Student: The target is a NUDIX domain-containing protein from the Patescibacteria group, possibly just one domain of it.

Target sequence: MQHLKLINHENVTEEVANGYRKREAVRAIVFDKDNLVGILHATKNDYYKLPGGGIDSGEDQIDALKRECLEEIGSNVDVGKEIGLIVEYRSQQNLKQISYCYLAKVVGEKKTPELTDNEISEGFVQVWLPFEEAKKKLSESPMNVYEATYMVTRDSTFINEAGKILTEKH

Starting minibinder: QRPLLSELAERGRQLAAKLKGIDEAAVAQFREFVSQFISAVVDGDEEKEAKYAQLAREILEKYLGPAQ

This is the structural model for those sequences.
């Protein structure tokens, strides 16, 4: 999978970051049958994010992504083309995170999401938007908390790359 | 370069406005071709991607003229 970016706002060295706790996560750009993109609005702090989350023990990336899409945007998905990966060095959280992003499409009927306690406390609501509106919401999300300064950059980078993949070569 | 999907979305809105109450079937066919284009991109099916992008553009050119 293509390495799109290292997000390292605090300029820590690779040696220091390799001492952090490690998390692997998956994200998706999900299209429904009406050509809308599914994203999440975290209403508590008024930011938007791509569906996805951490890979659980015993899951591969595809299984994790299918589970997250069902939980967060109530959708079974076919996972398709790879977009790329992003690495984050988050010194304030002692975290090295690697996020793998895919294109996906909804299969079947949308269902009620099964949000985690943390997602409920953040006030997550699924939002289905045309691609350019979804891109705008992700890119213009406020960086009002530490996590948002990483997440907004990360998810903006992913949806911008999805836009390049959706361009026909001339 | 502007992404093709954004072009299809913008011109699709113009198509829908122009053909409202006139040719709803053409608008529906355009939307189906866009859906098949997106599905092909997701699947990595370059042949279907090119096919459905072309079919969607042909509808736009028929009713709106060439892209600017």
């Amino acid at each position: 999978m293509q390495h799109l970016k290292l997000i390292n706002h605090e300029n820590v060295t690779e040696e220091v970051a390799n001492g952090y706790r490690k998390r692997e996560a998956v994200r998706a750009i999900v299209f429904d049958k009406d050509n809308l993109v599914g994203i999440l609005h975290a209403t508590k702090n008024d930011y938007y994010k791509l569906p996805g989350g951490g890979i659980d023990s015993g899951e591969d990336q595809i299984d994790a992504l299918k589970r997250e899409c069902l939980e967060e945007i109530g959708s079974n998905v076919d996972v398709g083309k790879e977009i790329g990966l992003i690495v984050e060095y988050r010194s304030q959280q002692n975290l090295k995170q690697i996020s793998y992003c895919y294109l996906a499409k909804v299969v079947g009927e949308k269902k009620t999401p099964e949000l985690t306690d943390n997602e409920i406390s953040e006030g997550f609501v699924q939002v289905w938007l045309p691609f350019e509106e979804a891109k705008k919401k992700l890119s213009e999300s406020p960086m009002n908390v530490y996590e948002a300064t990483y997440m907004v950059t990360r998810d903006s980078t992913f949806i911008n790359e999805a836009g390049k993949i959706l361009t026909e070569k001339h | 370069q502007r992404p093709l999907l954004s072009e299809l979305a913008e011109r699709g809105r113009q198509l829908a406005a122009k053909l409202k109450g006139i040719d709803e079937a053409a608008v529906a066919q355009f939307r189906e071709f866009v859906s098949q284009f997106i599905s092909a991109v997701v699947d990595g099916d370059e042949e279907k991607e090119a096919k459905y992008a072309q079919l969607a553009r042909e509808i736009l050119e028929k009713y709106l003229g060439p892209a600017q």

Where does the binder sit?

Tutor: Its helices meet a hydrophobic patch formed by the target's Phe31, Leu103, Phe131 and Leu166, bordered by Asn35, Lys105, Glu132 and the C-terminal tail. All structures and binding changes here are computed, not measured.

Student: Each design edits the best binder so far, the reference. Does Ser35Arg make a better or worse binder?

Tutor: Neither; predicted binding stays comparable. In the binder's second helix, serine grazes the target's Lys33 and Asn35. Arginine rests against Lys33, to no evident benefit.

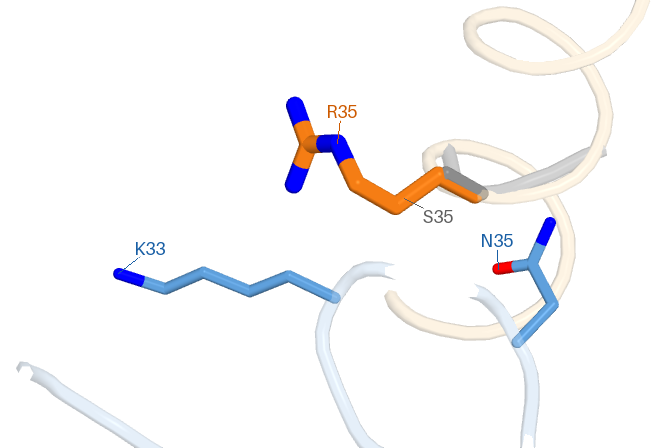
Ser35Arg beside target Lys33 and Asn35, with the old side chain gray, the new one orange and target residues blue. Each close-up shows one of several predicted models, with close polar atoms joined by dashes; the text goes by what most predictions agree on, which may be fewer bonds.

Student: With Val34Leu/Arg57Pro, would the binder hold on more firmly?

Tutor: No, far less firmly in the prediction, which finds no reliable pose. Val34 only brushes target Asn35, while Arg57 forms a salt bridge with target Glu168. Proline removes that charge and probably disrupts the third helix, though the edits are not separated.

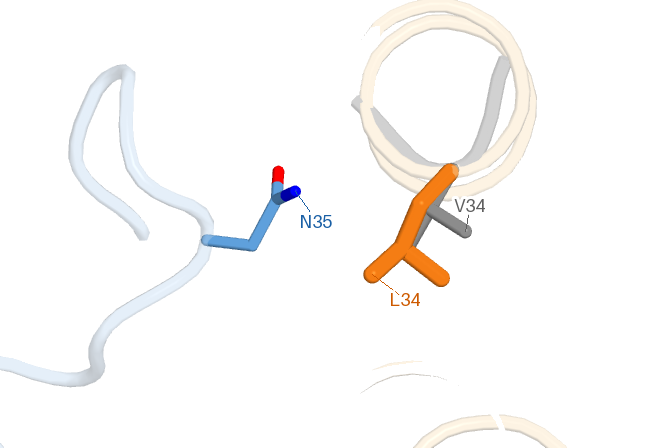
Val34Leu near target Asn35.

Student: Should Val42Ile/Ala67Glu go into affinity maturation?

Tutor: It is optional; predicted binding seems unaffected. Like valine, Ile42 lies against target Leu103, Ala104 and Lys105 and shares a backbone hydrogen bond with Lys81. It also reaches target Phe31, and binder Val41 picks up target Ile165. Position 67 makes no lasting contact either way.

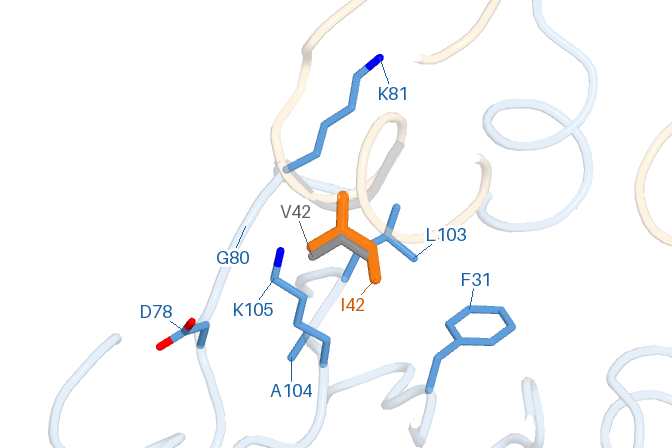
Val42Ile among target Phe31, Lys81, Leu103, Ala104 and Lys105.

Student: Is Arg2Ile/Val41Ile tolerated without loss of affinity?

Tutor: No, predicted affinity drops. Neither residue at position 2 steadily engages the target, and both at 41 touch target Leu166, so the contacts do not explain the loss.

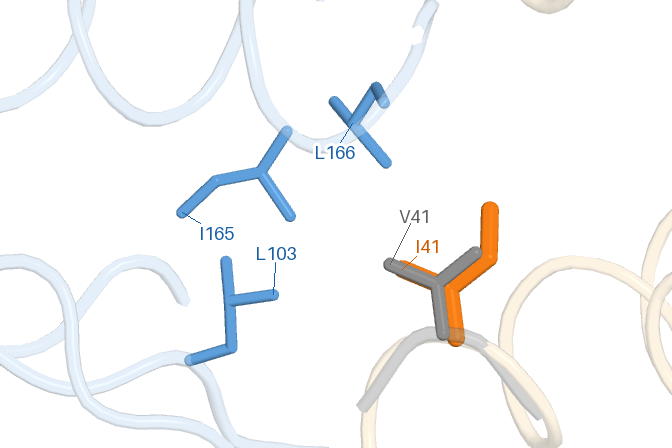
Val41Ile beside target Leu103, Ile165 and Leu166.

Student: Does Pro3Thr/Ser6Asn leave binding unchanged?

Tutor: No, computed binding goes down. Asn6 keeps serine's hydrogen bond to target Glu132, while position 3 trades target Gly163 for Thr167. Losing proline's rigidity just before the first helix may matter, but either edit could be responsible.

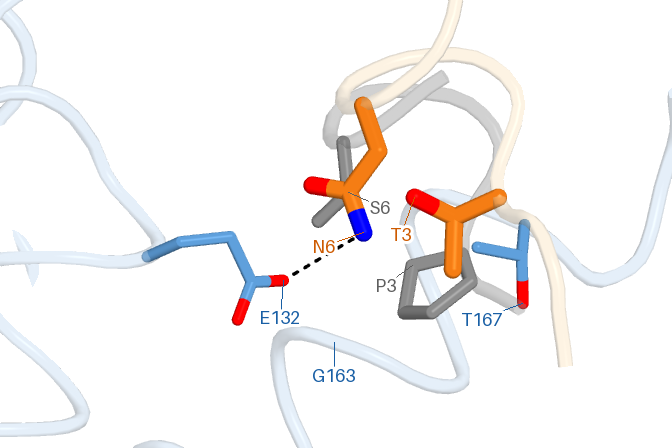
Pro3Thr/Ser6Asn with target Glu132, Gly163 and Thr167.

Student: Does binding rise after Leu4Tyr/Phe37Trp?

Tutor: Yes, it is predicted to rise, and this becomes the reference. Leu4 touches target Glu168; tyrosine adds Thr167 and a backbone hydrogen bond with Leu166. Phe37 scarcely reaches that same leucine, whereas tryptophan sits against it. The larger rings plausibly secure the target's tail together.

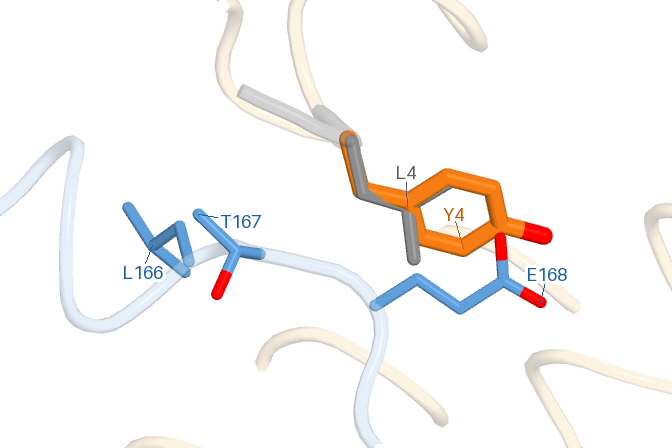
Leu4Tyr alongside target Leu166, Thr167 and Glu168.

Student: Is the binder better or worse with Leu5Ile?

Tutor: Better, by prediction, so Ile5 is carried forward. Both side chains nestle against target Phe31, Phe131 and Leu166. Position 5 loses a backbone hydrogen bond with Leu166, while binder Arg31 gains one to target Asn35. Isoleucine's shape may fit the patch better, though the contacts leave that open.

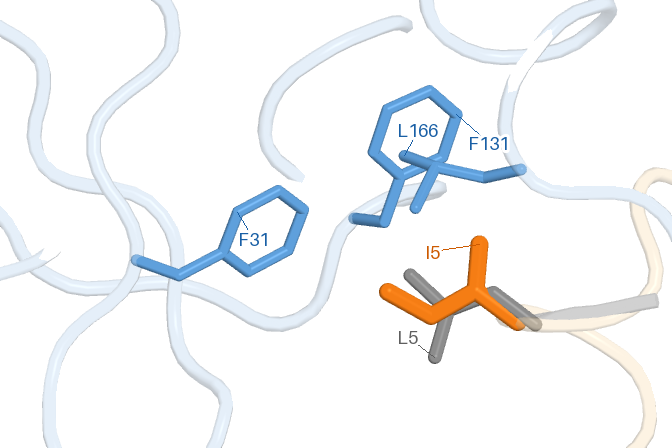
Leu5Ile against target Phe31, Phe131 and Leu166.

Student: Would Pro3Ile/Ile38Tyr give a firmer hold?

Tutor: No, the modelled hold is much weaker, with no dependable placement. In the reference, Pro3 rests on target Gly163, and Ile38 on target Phe31 and Asn35. Tyrosine may be too bulky there, but the proline edit could contribute.

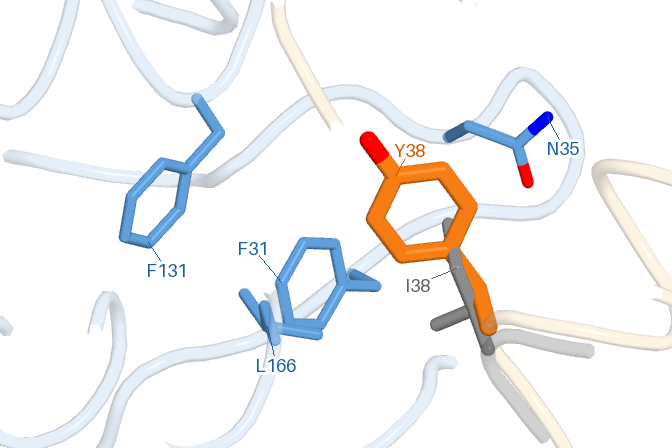
Ile38Tyr near target Phe31, Asn35, Phe131 and Leu166.

Student: Is Arg31Tyr worth including in maturation?

Tutor: It is optional, with binding predicted to be similar. Arginine's backbone hydrogen bond to target Asn35 gives way to a glancing contact, so that bond seems dispensable.

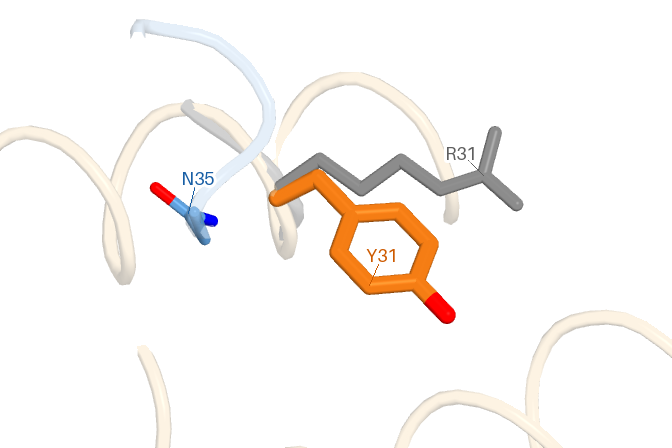
Arg31Tyr next to target Asn35.

Student: Can the binder take Val42Phe without losing affinity?

Tutor: No, much of the predicted affinity is lost. Phenylalanine keeps target Leu103 and Ala104 and reaches Gly80, but gives up the Lys81 backbone bond and the Lys105 contact. Binder Val41 gains target Ile165, yet binder Asp43 loses its salt bridge to Lys105. The ring probably pushes the helix end out of place.

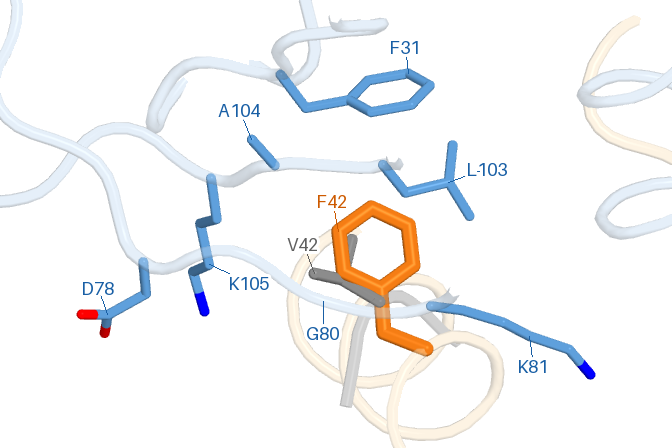
Val42Phe among target Gly80, Lys81, Leu103, Ala104 and Lys105.

Student: Does binding stay the same with Pro3Glu?

Tutor: Yes, it is essentially unchanged in the model. Glutamate still touches target Gly163 and adds a salt bridge to Lys135, while binder Tyr4 loses its backbone bond with target Leu166. These may offset each other, and proline is evidently not essential.

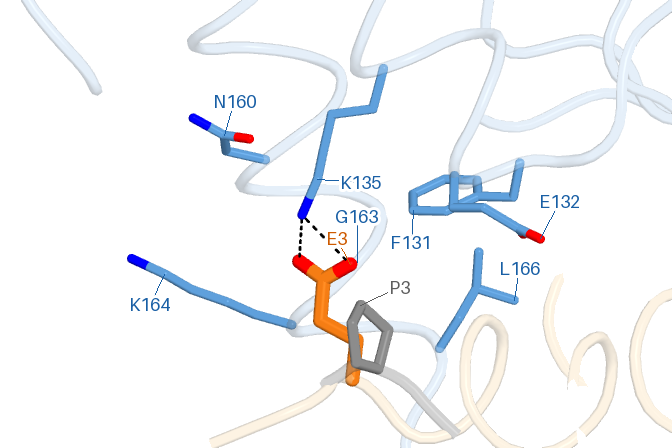
Pro3Glu near target Lys135, Gly163 and Leu166.

Student: Does Ile38Thr/Ser39Ile raise binding?

Tutor: No, predicted binding falls steeply. Thr38 retains target Phe31 and Asn35, even hydrogen bonding to the latter, but offers less hydrophobic surface. Ile39 touches target Lys105 without serine's hydrogen bond, and binder Arg31 loses its bond to Asn35. Either swap in polarity could be costly.

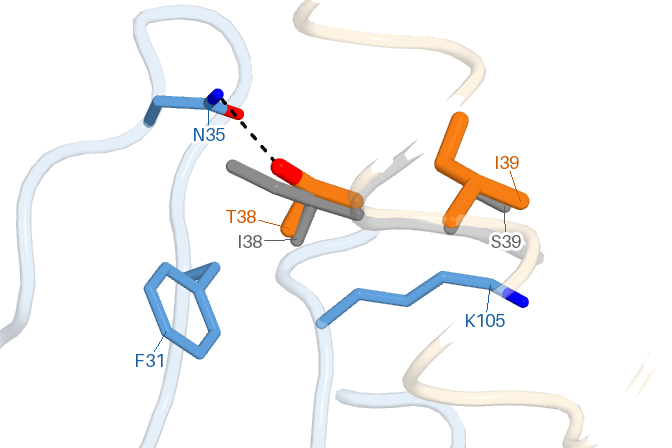
Ile38Thr/Ser39Ile with target Phe31, Asn35 and Lys105.

Student: Does Ser39Gly/Val42Tyr make the binder better or worse?

Tutor: Far worse, as computed, and the pose is uncertain. Glycine removes the hydroxyl that bonds to target Lys105 and can loosen a helix. Tyrosine puts a ring where valine fits beside target Leu103, so crowding is plausible, as with phenylalanine.

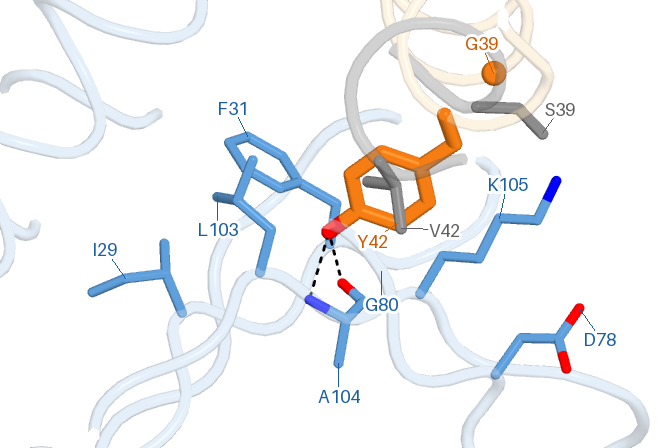
Val42Tyr/Ser39Gly near target Leu103, Ala104 and Lys105.

Student: Would the grip be firmer with Trp37Phe?

Tutor: No, it is predicted to be less firm. Tryptophan leans on target Leu166, while phenylalanine only skims Leu166 and Thr167. Binder Tyr4 also loses its backbone bond to Leu166, and binder Ile5 its contact with target Phe31. This lone reversal suggests the larger ring supports its neighbours too.

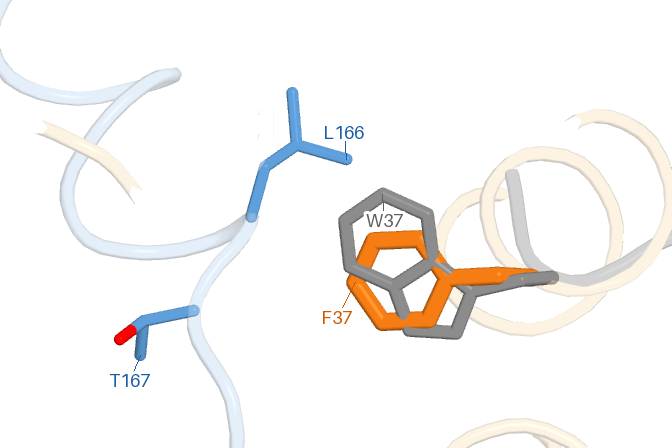
Trp37Phe beside target Leu166 and Thr167.

Student: Should maturation include Tyr4Gln/Ser35Val?

Tutor: No; the pair seems to undermine predicted binding severely. Gln4 keeps the backbone bond to target Leu166 and the Thr167 contact, but loses Glu168. Val35, like serine, hardly meets target Lys33 and Asn35, and binder Arg31 loses its Asn35 bond. The missing ring may matter, although valine also suits helices poorly.

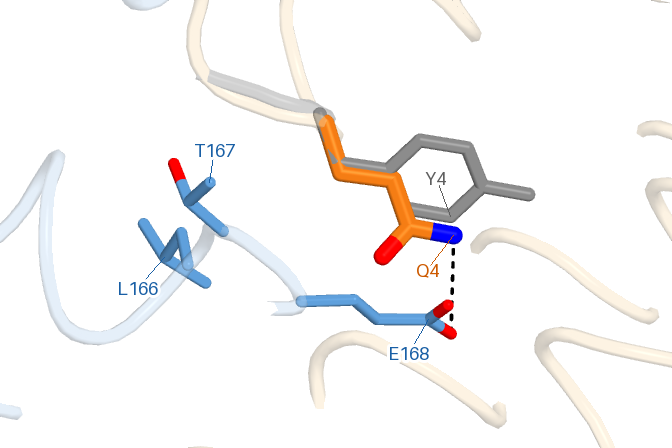
Tyr4Gln alongside target Leu166, Thr167 and Glu168.

Student: Is affinity preserved with Trp37Phe/Val42Phe?

Tutor: No, expected affinity drops sharply, and no convincing pose emerges. Each edit is unfavorable alone, so together they probably weaken both the packing on target Leu166 and the fit around target Lys81 and Lys105.

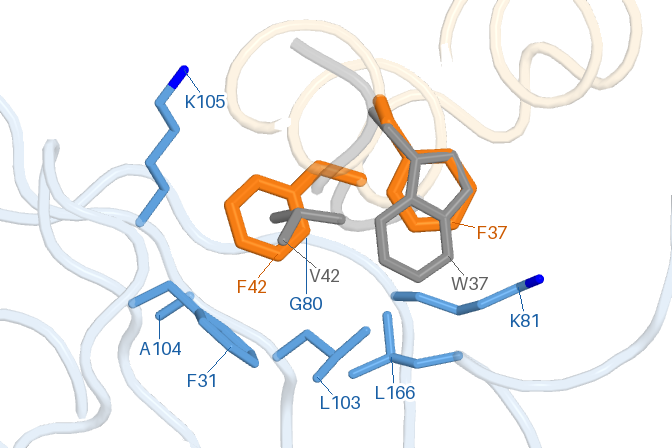
Val42Phe/Trp37Phe with target Lys81, Leu103, Lys105 and Leu166.

Student: Does Ile5Phe/Ser39Gly leave binding as it is?

Tutor: No, modelled binding goes far down. Phe5 meets the same target residues as isoleucine, Phe31, Phe131 and Leu166, though perhaps less comfortably. Gly39 loses the hydrogen bond to target Lys105 and hardly reaches it. The loss cannot be assigned to one edit.

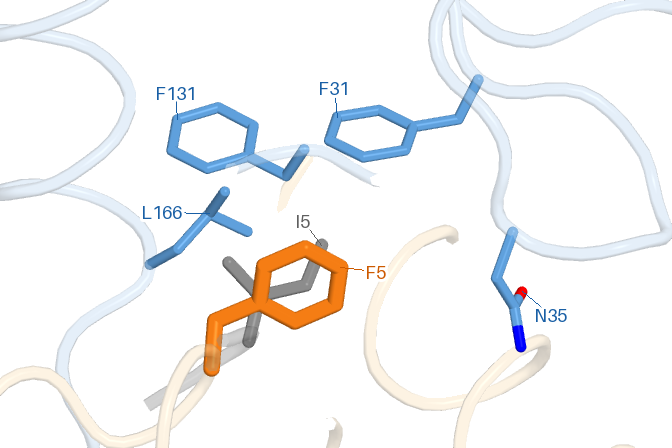
Ile5Phe among target Phe31, Phe131 and Leu166.

Student: Does binding go up after Val42Ile/Ala53Glu?

Tutor: Yes, the prediction rises, and this becomes the reference. Ile42 preserves valine's contacts. Ala53, in the third helix, has no steady partner, but glutamate lies along target Glu168, Lys169 and His170 and hydrogen bonds to the backbone of the last two. That may outweigh the nearby like charge of Glu168 and the loss of binder Tyr4's backbone bond. The earlier Ile42 design made little difference, which points toward Glu53, though it is never tested alone.

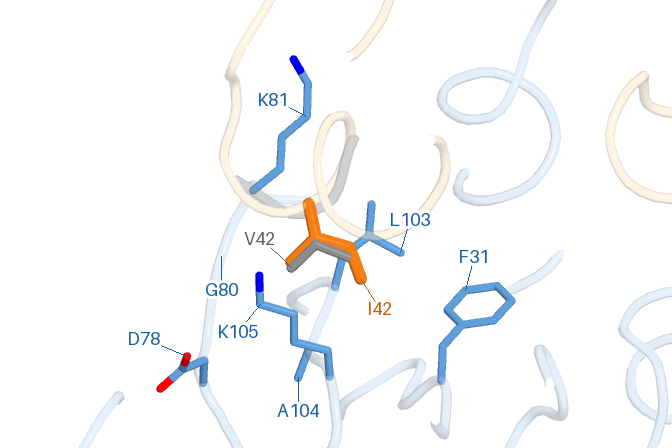
Val42Ile against target Lys81, Leu103, Ala104 and Lys105.

Student: Which design is best overall?

Tutor: This last one, carrying Leu4Tyr/Leu5Ile/Phe37Trp/Val42Ile/Ala53Glu. Its modelled interface is confident, and it is predicted to bind far better than the start.

Final sequence: QRPYISELAERGRQLAAKLKGIDEAAVAQFREFVSQWISAVIDGDEEKEAKYEQLAREILEKYLGPAQ

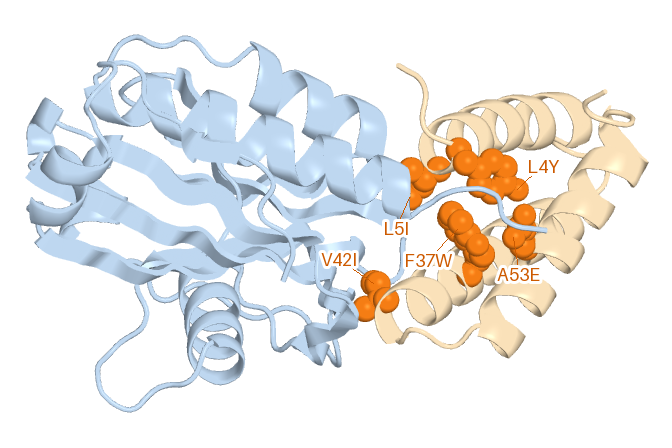
The whole final complex, with the target pale blue, the binder pale orange and side chains that differ from the start as orange spheres.

Student: So what does this target want from a binder?

Tutor: The predictions favor branched hydrophobic side chains on its central patch: isoleucine at binder positions 5 and 38 against target Phe31, and valine or isoleucine at 42 beside target Leu103. Along the target's tail, they favor tryptophan at 37 and, less certainly, tyrosine at 4 and glutamate at 53. The best design also keeps polar partners at the rim: binder Ser6 for target Glu132, binder Ser39 and Asp43 for target Lys105, and binder Arg57 for target Glu168.

Binder positions 3, 31 and 35 accept some change. The predictions argue against an aromatic ring at 42 or a smaller ring at 37. On the weaker evidence of paired edits, they also discourage replacing Ile38 or Ser39, phenylalanine at 5, and proline within the third helix.